Scientist: The surface our binder covers is mostly loop: the end of one helix with the loop that follows it, and a second, greasier loop alongside. The protein is RNA 2',3'-cyclic phosphodiesterase from Psychrosphaera, and the binder is a 63-residue minibinder. Here are the two chains.
Target: MQKNHSRYFIGLDLSSTDKLAIAHWRDKQIFAATDKPVPVENFHITLSFLGQVTQNKLEQLETLLDAISTQRVNTITNELGVFSKPKILYLGVELTPSLQQLAKQCLGVNGKLALPSPHEIYRPHITLNRKHAEAVPIMFEPPKLELNFTEFHLFESVSSSKQGKPPHYPKRMSFRLE
Starting binder: MTQDEIYEIEIKKLIAEMEEKYGKDPKFRELLRLVKKIRPNTTVEEYLQSLEKLLEFMKKRHQ

Which residues matter on each side?

Colleague: On the target, D27 and K28 end the helix, Q29, I30 and F31 follow in the first loop, and A135 to F140 form the second. So there are two charges at one edge, and mostly greasy side chains elsewhere. The binder lays helix 2, helix 3 and the loop between them over this patch. Keep in mind that the structures are models and every verdict on binding is computed from them; nothing here is measured.

Scientist: Take S50Y first. S50 sits on the binder's helix 3 and packs against the target's M139 and F140. What does tyrosine do there?

Colleague: Predicted binding is strongly reduced, so the starting design remains the current lead. The model gives Y50 no reliable position. Tyrosine is far bulkier than serine, and probably there isn't room for it.

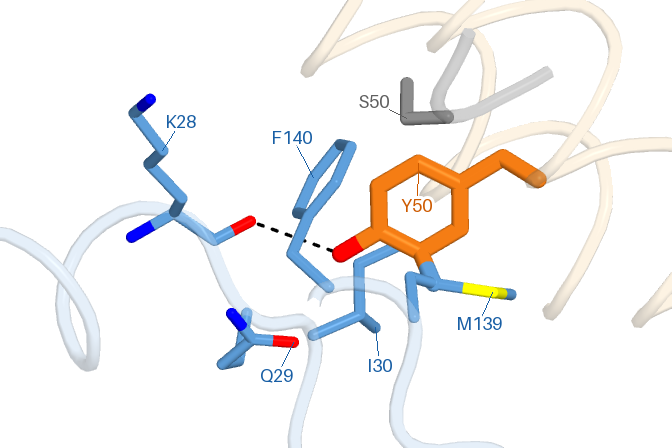
Close-up of S50Y on the binder, with target residues K28, Q29, I30, M139 and F140; the old side chain is gray, the new one orange and the target blue. In every panel, a dashed line is a polar contact in that particular model; the text counts only contacts that most of the models share.

Scientist: Next is P26K, at the start of helix 2. P26 has no steady contact with the target. Does a lysine there matter?

Colleague: Yes, this mutant is predicted to bind more tightly, and it becomes the current lead. K26 has no steady target contact either, so the contacts don't explain the gain.

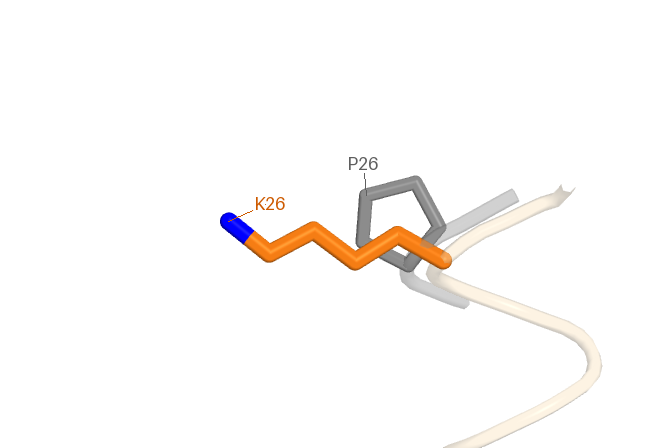
Close-up of P26K on the binder, where no target residue is close enough to be drawn.

Scientist: With K26 in place, consider N41K. N41 is near the end of helix 2, where its side chain hydrogen-bonds to the backbone of the target's D27 and also packs against that residue. Lysine would bring a positive charge next to an acid.

Colleague: The mutant is predicted to bind more weakly, and N41 stays. K41 still packs against D27, but the hydrogen bond to the backbone is gone. Losing it is the likely cost.

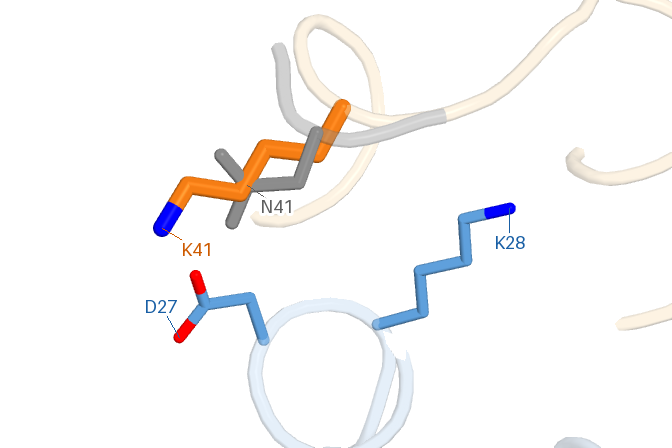
Close-up of N41K on the binder, with target residues D27 and K28.

Scientist: Now two replacements together, T42L and F57V. T42, in the loop between the helices, packs on the target's K28. F57, on helix 3, packs on P137.

Colleague: Predicted binding is improved, and both replacements are carried forward. L42 reaches F140 as well as K28, while V57 keeps the contact with P137. Elsewhere, the binder's I38 gains Q29, but K27 stops packing on A135, though it keeps its hydrogen bond to that residue's backbone, and V35 and S50 both lose M139. Leucine's larger greasy surface suits F140, which may be part of the gain, but the pair can't tell us how much each replacement contributes.

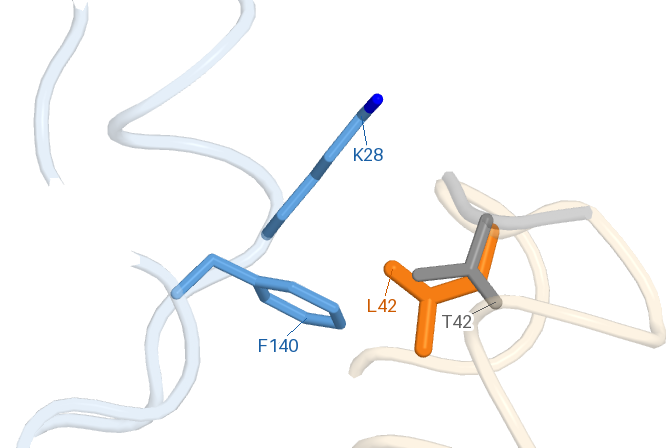
Close-up of T42L on the binder, with target residues K28 and F140.

Scientist: Another pair, then, on this new lead: L34M and E46R. L34, on helix 2, packs on the target's I30. E46, on helix 3, packs on K28 and F140 and forms a salt bridge with K28.

Colleague: This one is predicted to bind much more weakly, so neither replacement is kept. Neither new side chain gets a dependable position in the model. Arginine carries the same charge as K28, so repulsion probably replaces attraction there. The share due to L34M can't be separated out.

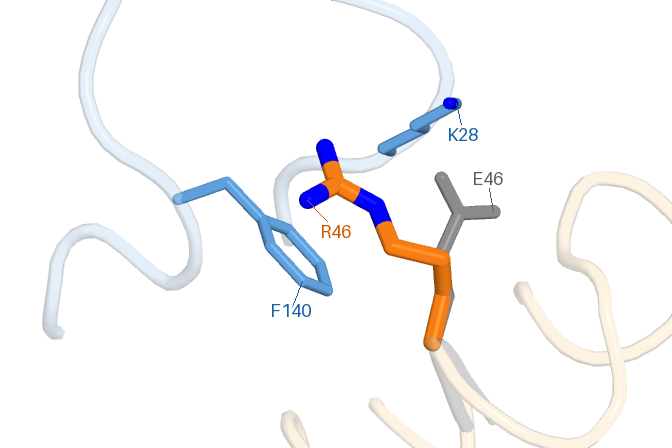
Close-up of E46R on the binder, laid onto the earlier design's pose, with target residues K28 and F140.

Scientist: What about N41K again, now that the current lead has L42 and V57? N41 still makes its side-chain hydrogen bond to the backbone of D27 and packs on that residue.

Colleague: Predicted binding falls sharply, and N41 stays again. This time K41 does form a salt bridge with D27 and packs on it, yet the backbone hydrogen bond is lost, and I38 no longer touches K28. The new charge pairing apparently doesn't make up for what asparagine was providing.

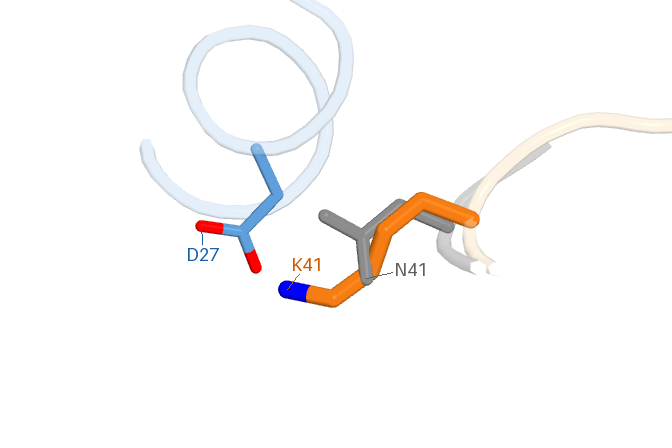
Close-up of N41K on the binder, in the lead carrying L42 and V57, with target residue D27.

Scientist: Then L31Y with E46Q. L31, on helix 2, packs on the target's P137. E46 has the salt bridge with K28 and packs on K28 and F140.

Colleague: A large predicted loss, and the current lead is unchanged. Y31 gains contacts on paper: it packs on V136 and P137 and its side chain hydrogen-bonds to the backbone of A135. But K27 loses its own hydrogen bond to that backbone, and Q46 touches only F140. Glutamine has no charge to pair with K28, which may account for some of the drop, though the two replacements can't be told apart.

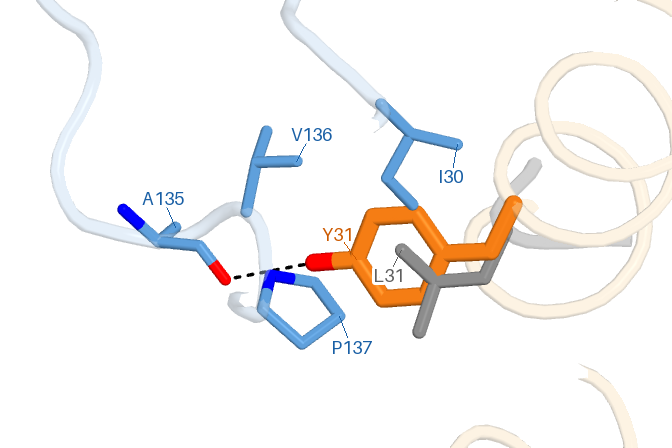
Close-up of L31Y on the binder, with target residues I30, A135, V136 and P137.

Scientist: How does L34M do when it is paired with K53F instead? L34 packs on I30, and K53, on helix 3, packs on M139.

Colleague: Predicted binding is reduced, though less severely than in the last mutant, and the lead stands. M34 keeps I30, and F53 packs on both P137 and M139. S50 picks up M139 too. Against that, K27 loses its hydrogen bond to the A135 backbone, L31 loses P137 and Q49 loses F140. Perhaps the bulky phenylalanine gains its contacts at its neighbors' expense, but with two replacements that remains a guess.

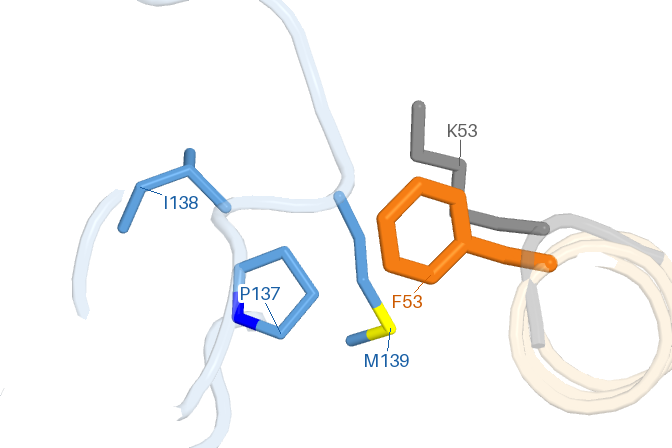
Close-up of K53F on the binder, with target residues P137, I138 and M139.

Scientist: Let's look at position 31 alone, with L31S. The leucine packs on P137.

Colleague: The mutant is predicted to bind far more weakly, and L31 stays. S31 has no trustworthy placement against the target. Serine is small and polar, so it likely can't supply the greasy contact that leucine makes with the proline.

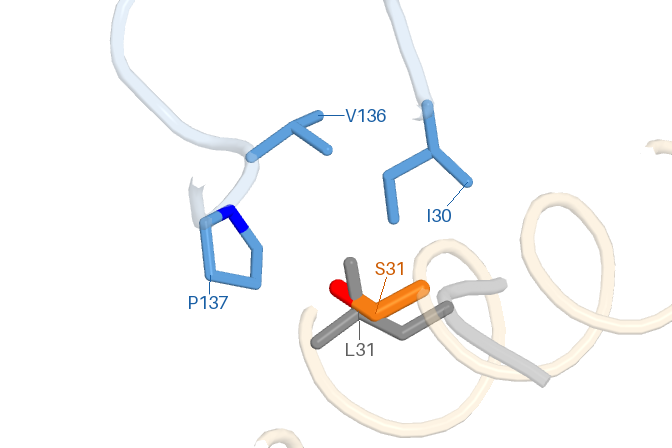
Close-up of L31S on the binder, with target residues I30, V136 and P137.

Scientist: And L31H, at the same position? Histidine is larger than serine but still polar, and it would replace the same packing on P137.

Colleague: Again predicted binding drops a long way, leaving the lead as it was. H31 makes only slight contact with I30 and V136, and K27 loses its hydrogen bond to the backbone of A135. Size alone doesn't seem to rescue the position; a polar ring is probably a poor match for these greasy neighbors.

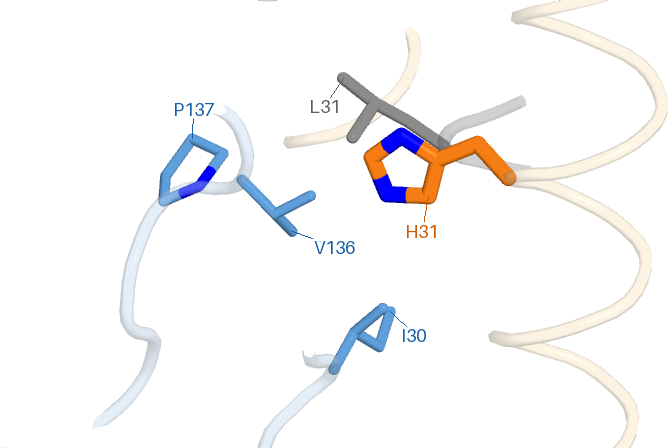
Close-up of L31H on the binder, with target residues I30, V136 and P137.

Scientist: L42 arrived together with V57, so L42A is informative. The leucine packs on K28 and F140. What if it is cut back to alanine?

Colleague: Much weaker binding is predicted, and L42 is retained. The model doesn't settle on a position for A42. Alanine is too short to offer much greasy surface, so this single replacement suggests that leucine's bulk matters in the current lead.

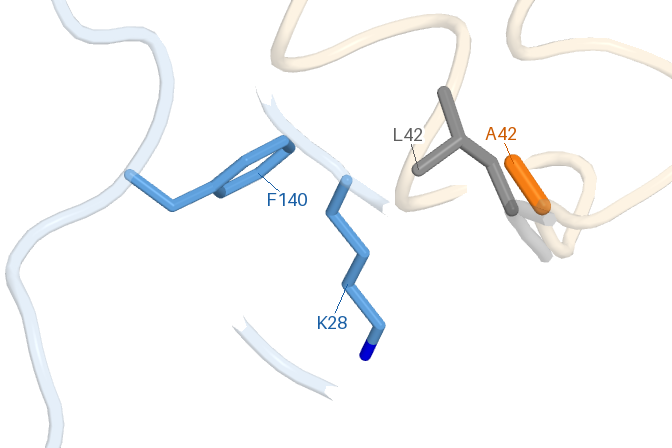
Close-up of L42A on the binder, laid onto the earlier design's pose, with target residues K28 and F140.

Scientist: Going the other way in size, there is L42F, combined with E46D. L42 packs on K28 and F140; E46 packs on the same two residues and holds the salt bridge with K28.

Colleague: This mutant, too, is predicted to bind much more weakly, so both old residues remain. Neither F42 nor D46 is placed with any confidence. Aspartate keeps the negative charge but is shorter, so it may not reach K28 as well; phenylalanine may be too large. Which one does the damage is open.

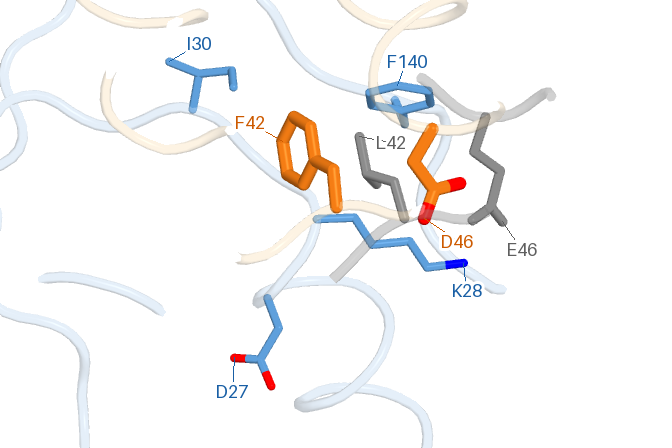
Close-up of L42F and E46D on the binder, with target residues D27, K28, I30 and F140.

Scientist: On to K27Y, near the start of helix 2. The lysine's side chain hydrogen-bonds to the backbone of A135.

Colleague: Predicted binding is improved, and Y27 joins the current lead. Tyrosine makes the same hydrogen bond to the A135 backbone. Since the listed contact is the same before and after, it doesn't explain the gain; it shows only that the bond doesn't need a charged side chain.

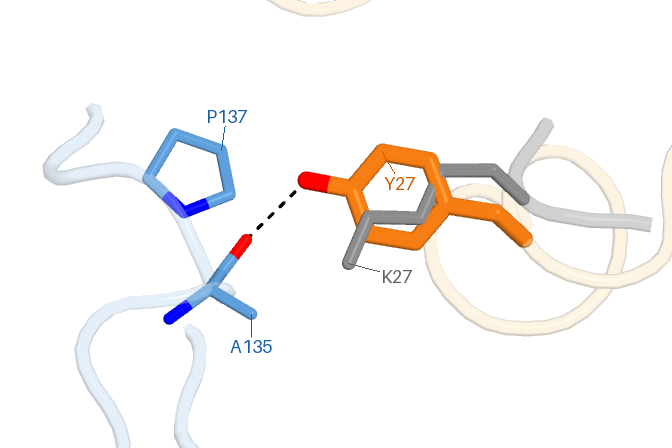
Close-up of K27Y on the binder, with target residues A135 and P137.

Scientist: With Y27 in the lead, try L34I. L34 packs on I30, and isoleucine is just as greasy and the same size.

Colleague: Even so, the mutant is predicted to bind far more weakly, and L34 stays. I34 still packs on I30; the only listed loss is I38's contact with Q29. The side chain's different branching may matter, but these contacts don't account for so large a drop.

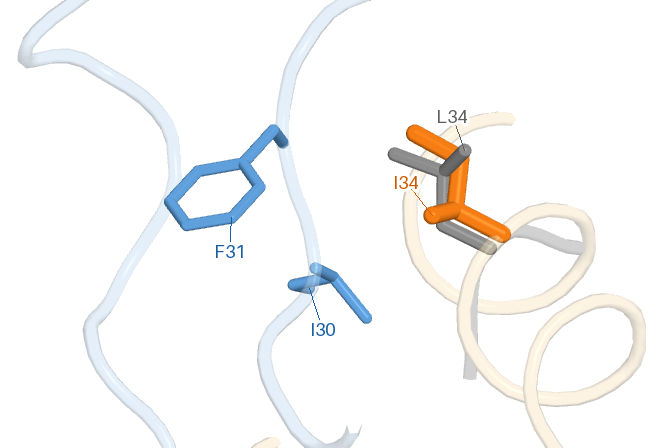
Close-up of L34I on the binder, with target residues I30 and F31.

Scientist: L54K is next. L54, on helix 3, makes only marginal contact with the target's M139.

Colleague: Predicted binding is greatly reduced, and the lysine is not kept. K54 has no clear position in the model. Trading a greasy side chain for a charged one is probably costly here, even though the leucine does little at the target itself.

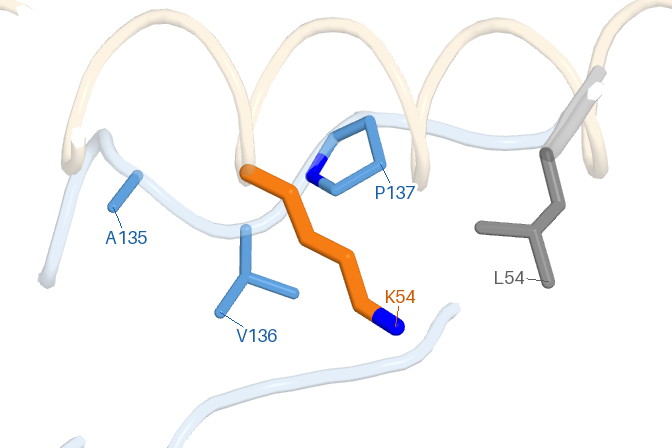
Close-up of L54K on the binder, laid onto the earlier design's pose, with target residues A135, V136 and P137.

Scientist: Back to position 31, with L31I. In the current lead, L31 packs on both V136 and P137.

Colleague: Predicted binding is essentially unchanged, so the lead keeps its leucine. I31 packs on the same two residues, and L34 additionally reaches V136. Isoleucine is as greasy as leucine, which likely explains why it is tolerated where serine and histidine are not.

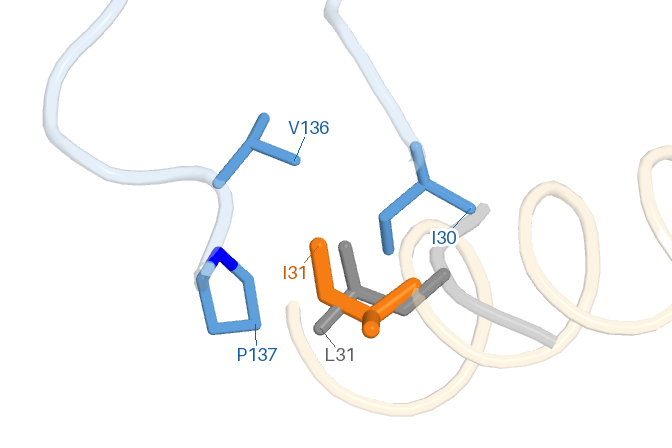
Close-up of L31I on the binder, with target residues I30, V136 and P137.

Scientist: And V35M, also on helix 2, where the valine packs on I30?

Colleague: No real difference is predicted, and V35 stays. M35 still packs on I30, and S50 regains M139. Both side chains are greasy, so the position seems to accept either.

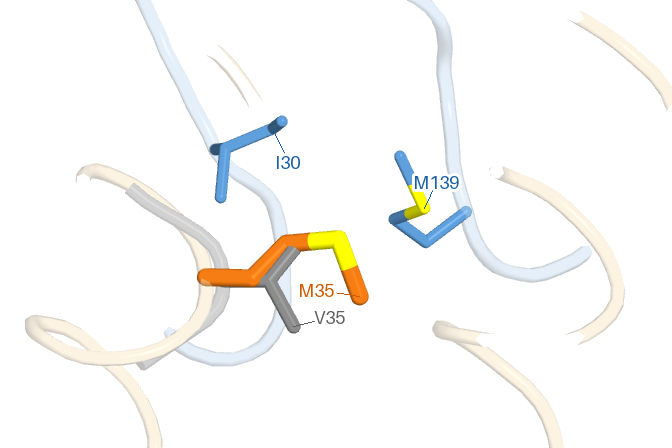
Close-up of V35M on the binder, with target residues I30 and M139.

Scientist: So which design stands at the end, and how does it compare with the start?

Colleague: The best is the lead carrying P26K, K27Y, T42L and F57V, and it is predicted to bind much more tightly than the starting design.
Final binder: MTQDEIYEIEIKKLIAEMEEKYGKDKYFRELLRLVKKIRPNLTVEEYLQSLEKLLEVMKKRHQ

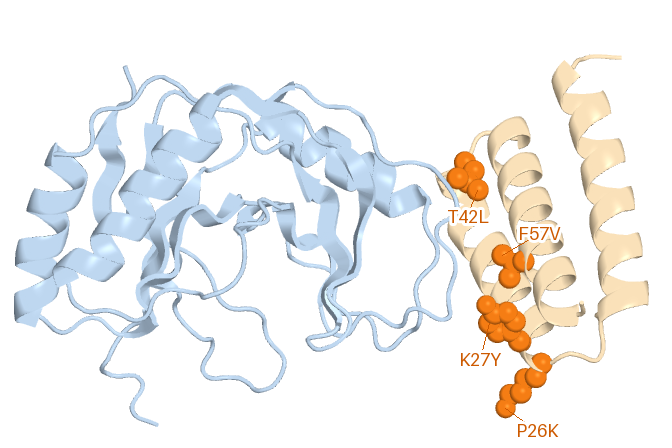
The whole final complex, with the target pale blue, the binder pale orange and the side chains that differ from the start as orange spheres.

Scientist: What does this target want from a binder, then?

Colleague: Along helix 2, the predictions favor a greasy face against I30, V136 and P137. Position 31 takes leucine or isoleucine but not serine or histidine. Position 35 accepts valine or methionine. Position 34 is fussier: leucine is preferred to isoleucine, and methionine appears only in losing pairs.

At the edges, polar groups have specific jobs. N41 should stay, because its side chain holds the D27 backbone and lysine fails there twice, even with a salt bridge. Y27 does a similar job at the A135 backbone. E46 pairs with K28, and every mutant that changes it is predicted to be worse, though always alongside a second replacement, so its own weight is uncertain.

Over K28 and F140, leucine at position 42 is favored; alanine is too small, and phenylalanine is doubtful because it was tried only with E46D. On helix 3, avoid tyrosine at position 50 and lysine at position 54. The benefit of K26 is predicted but unexplained, so it is the hardest lesson to carry to another design.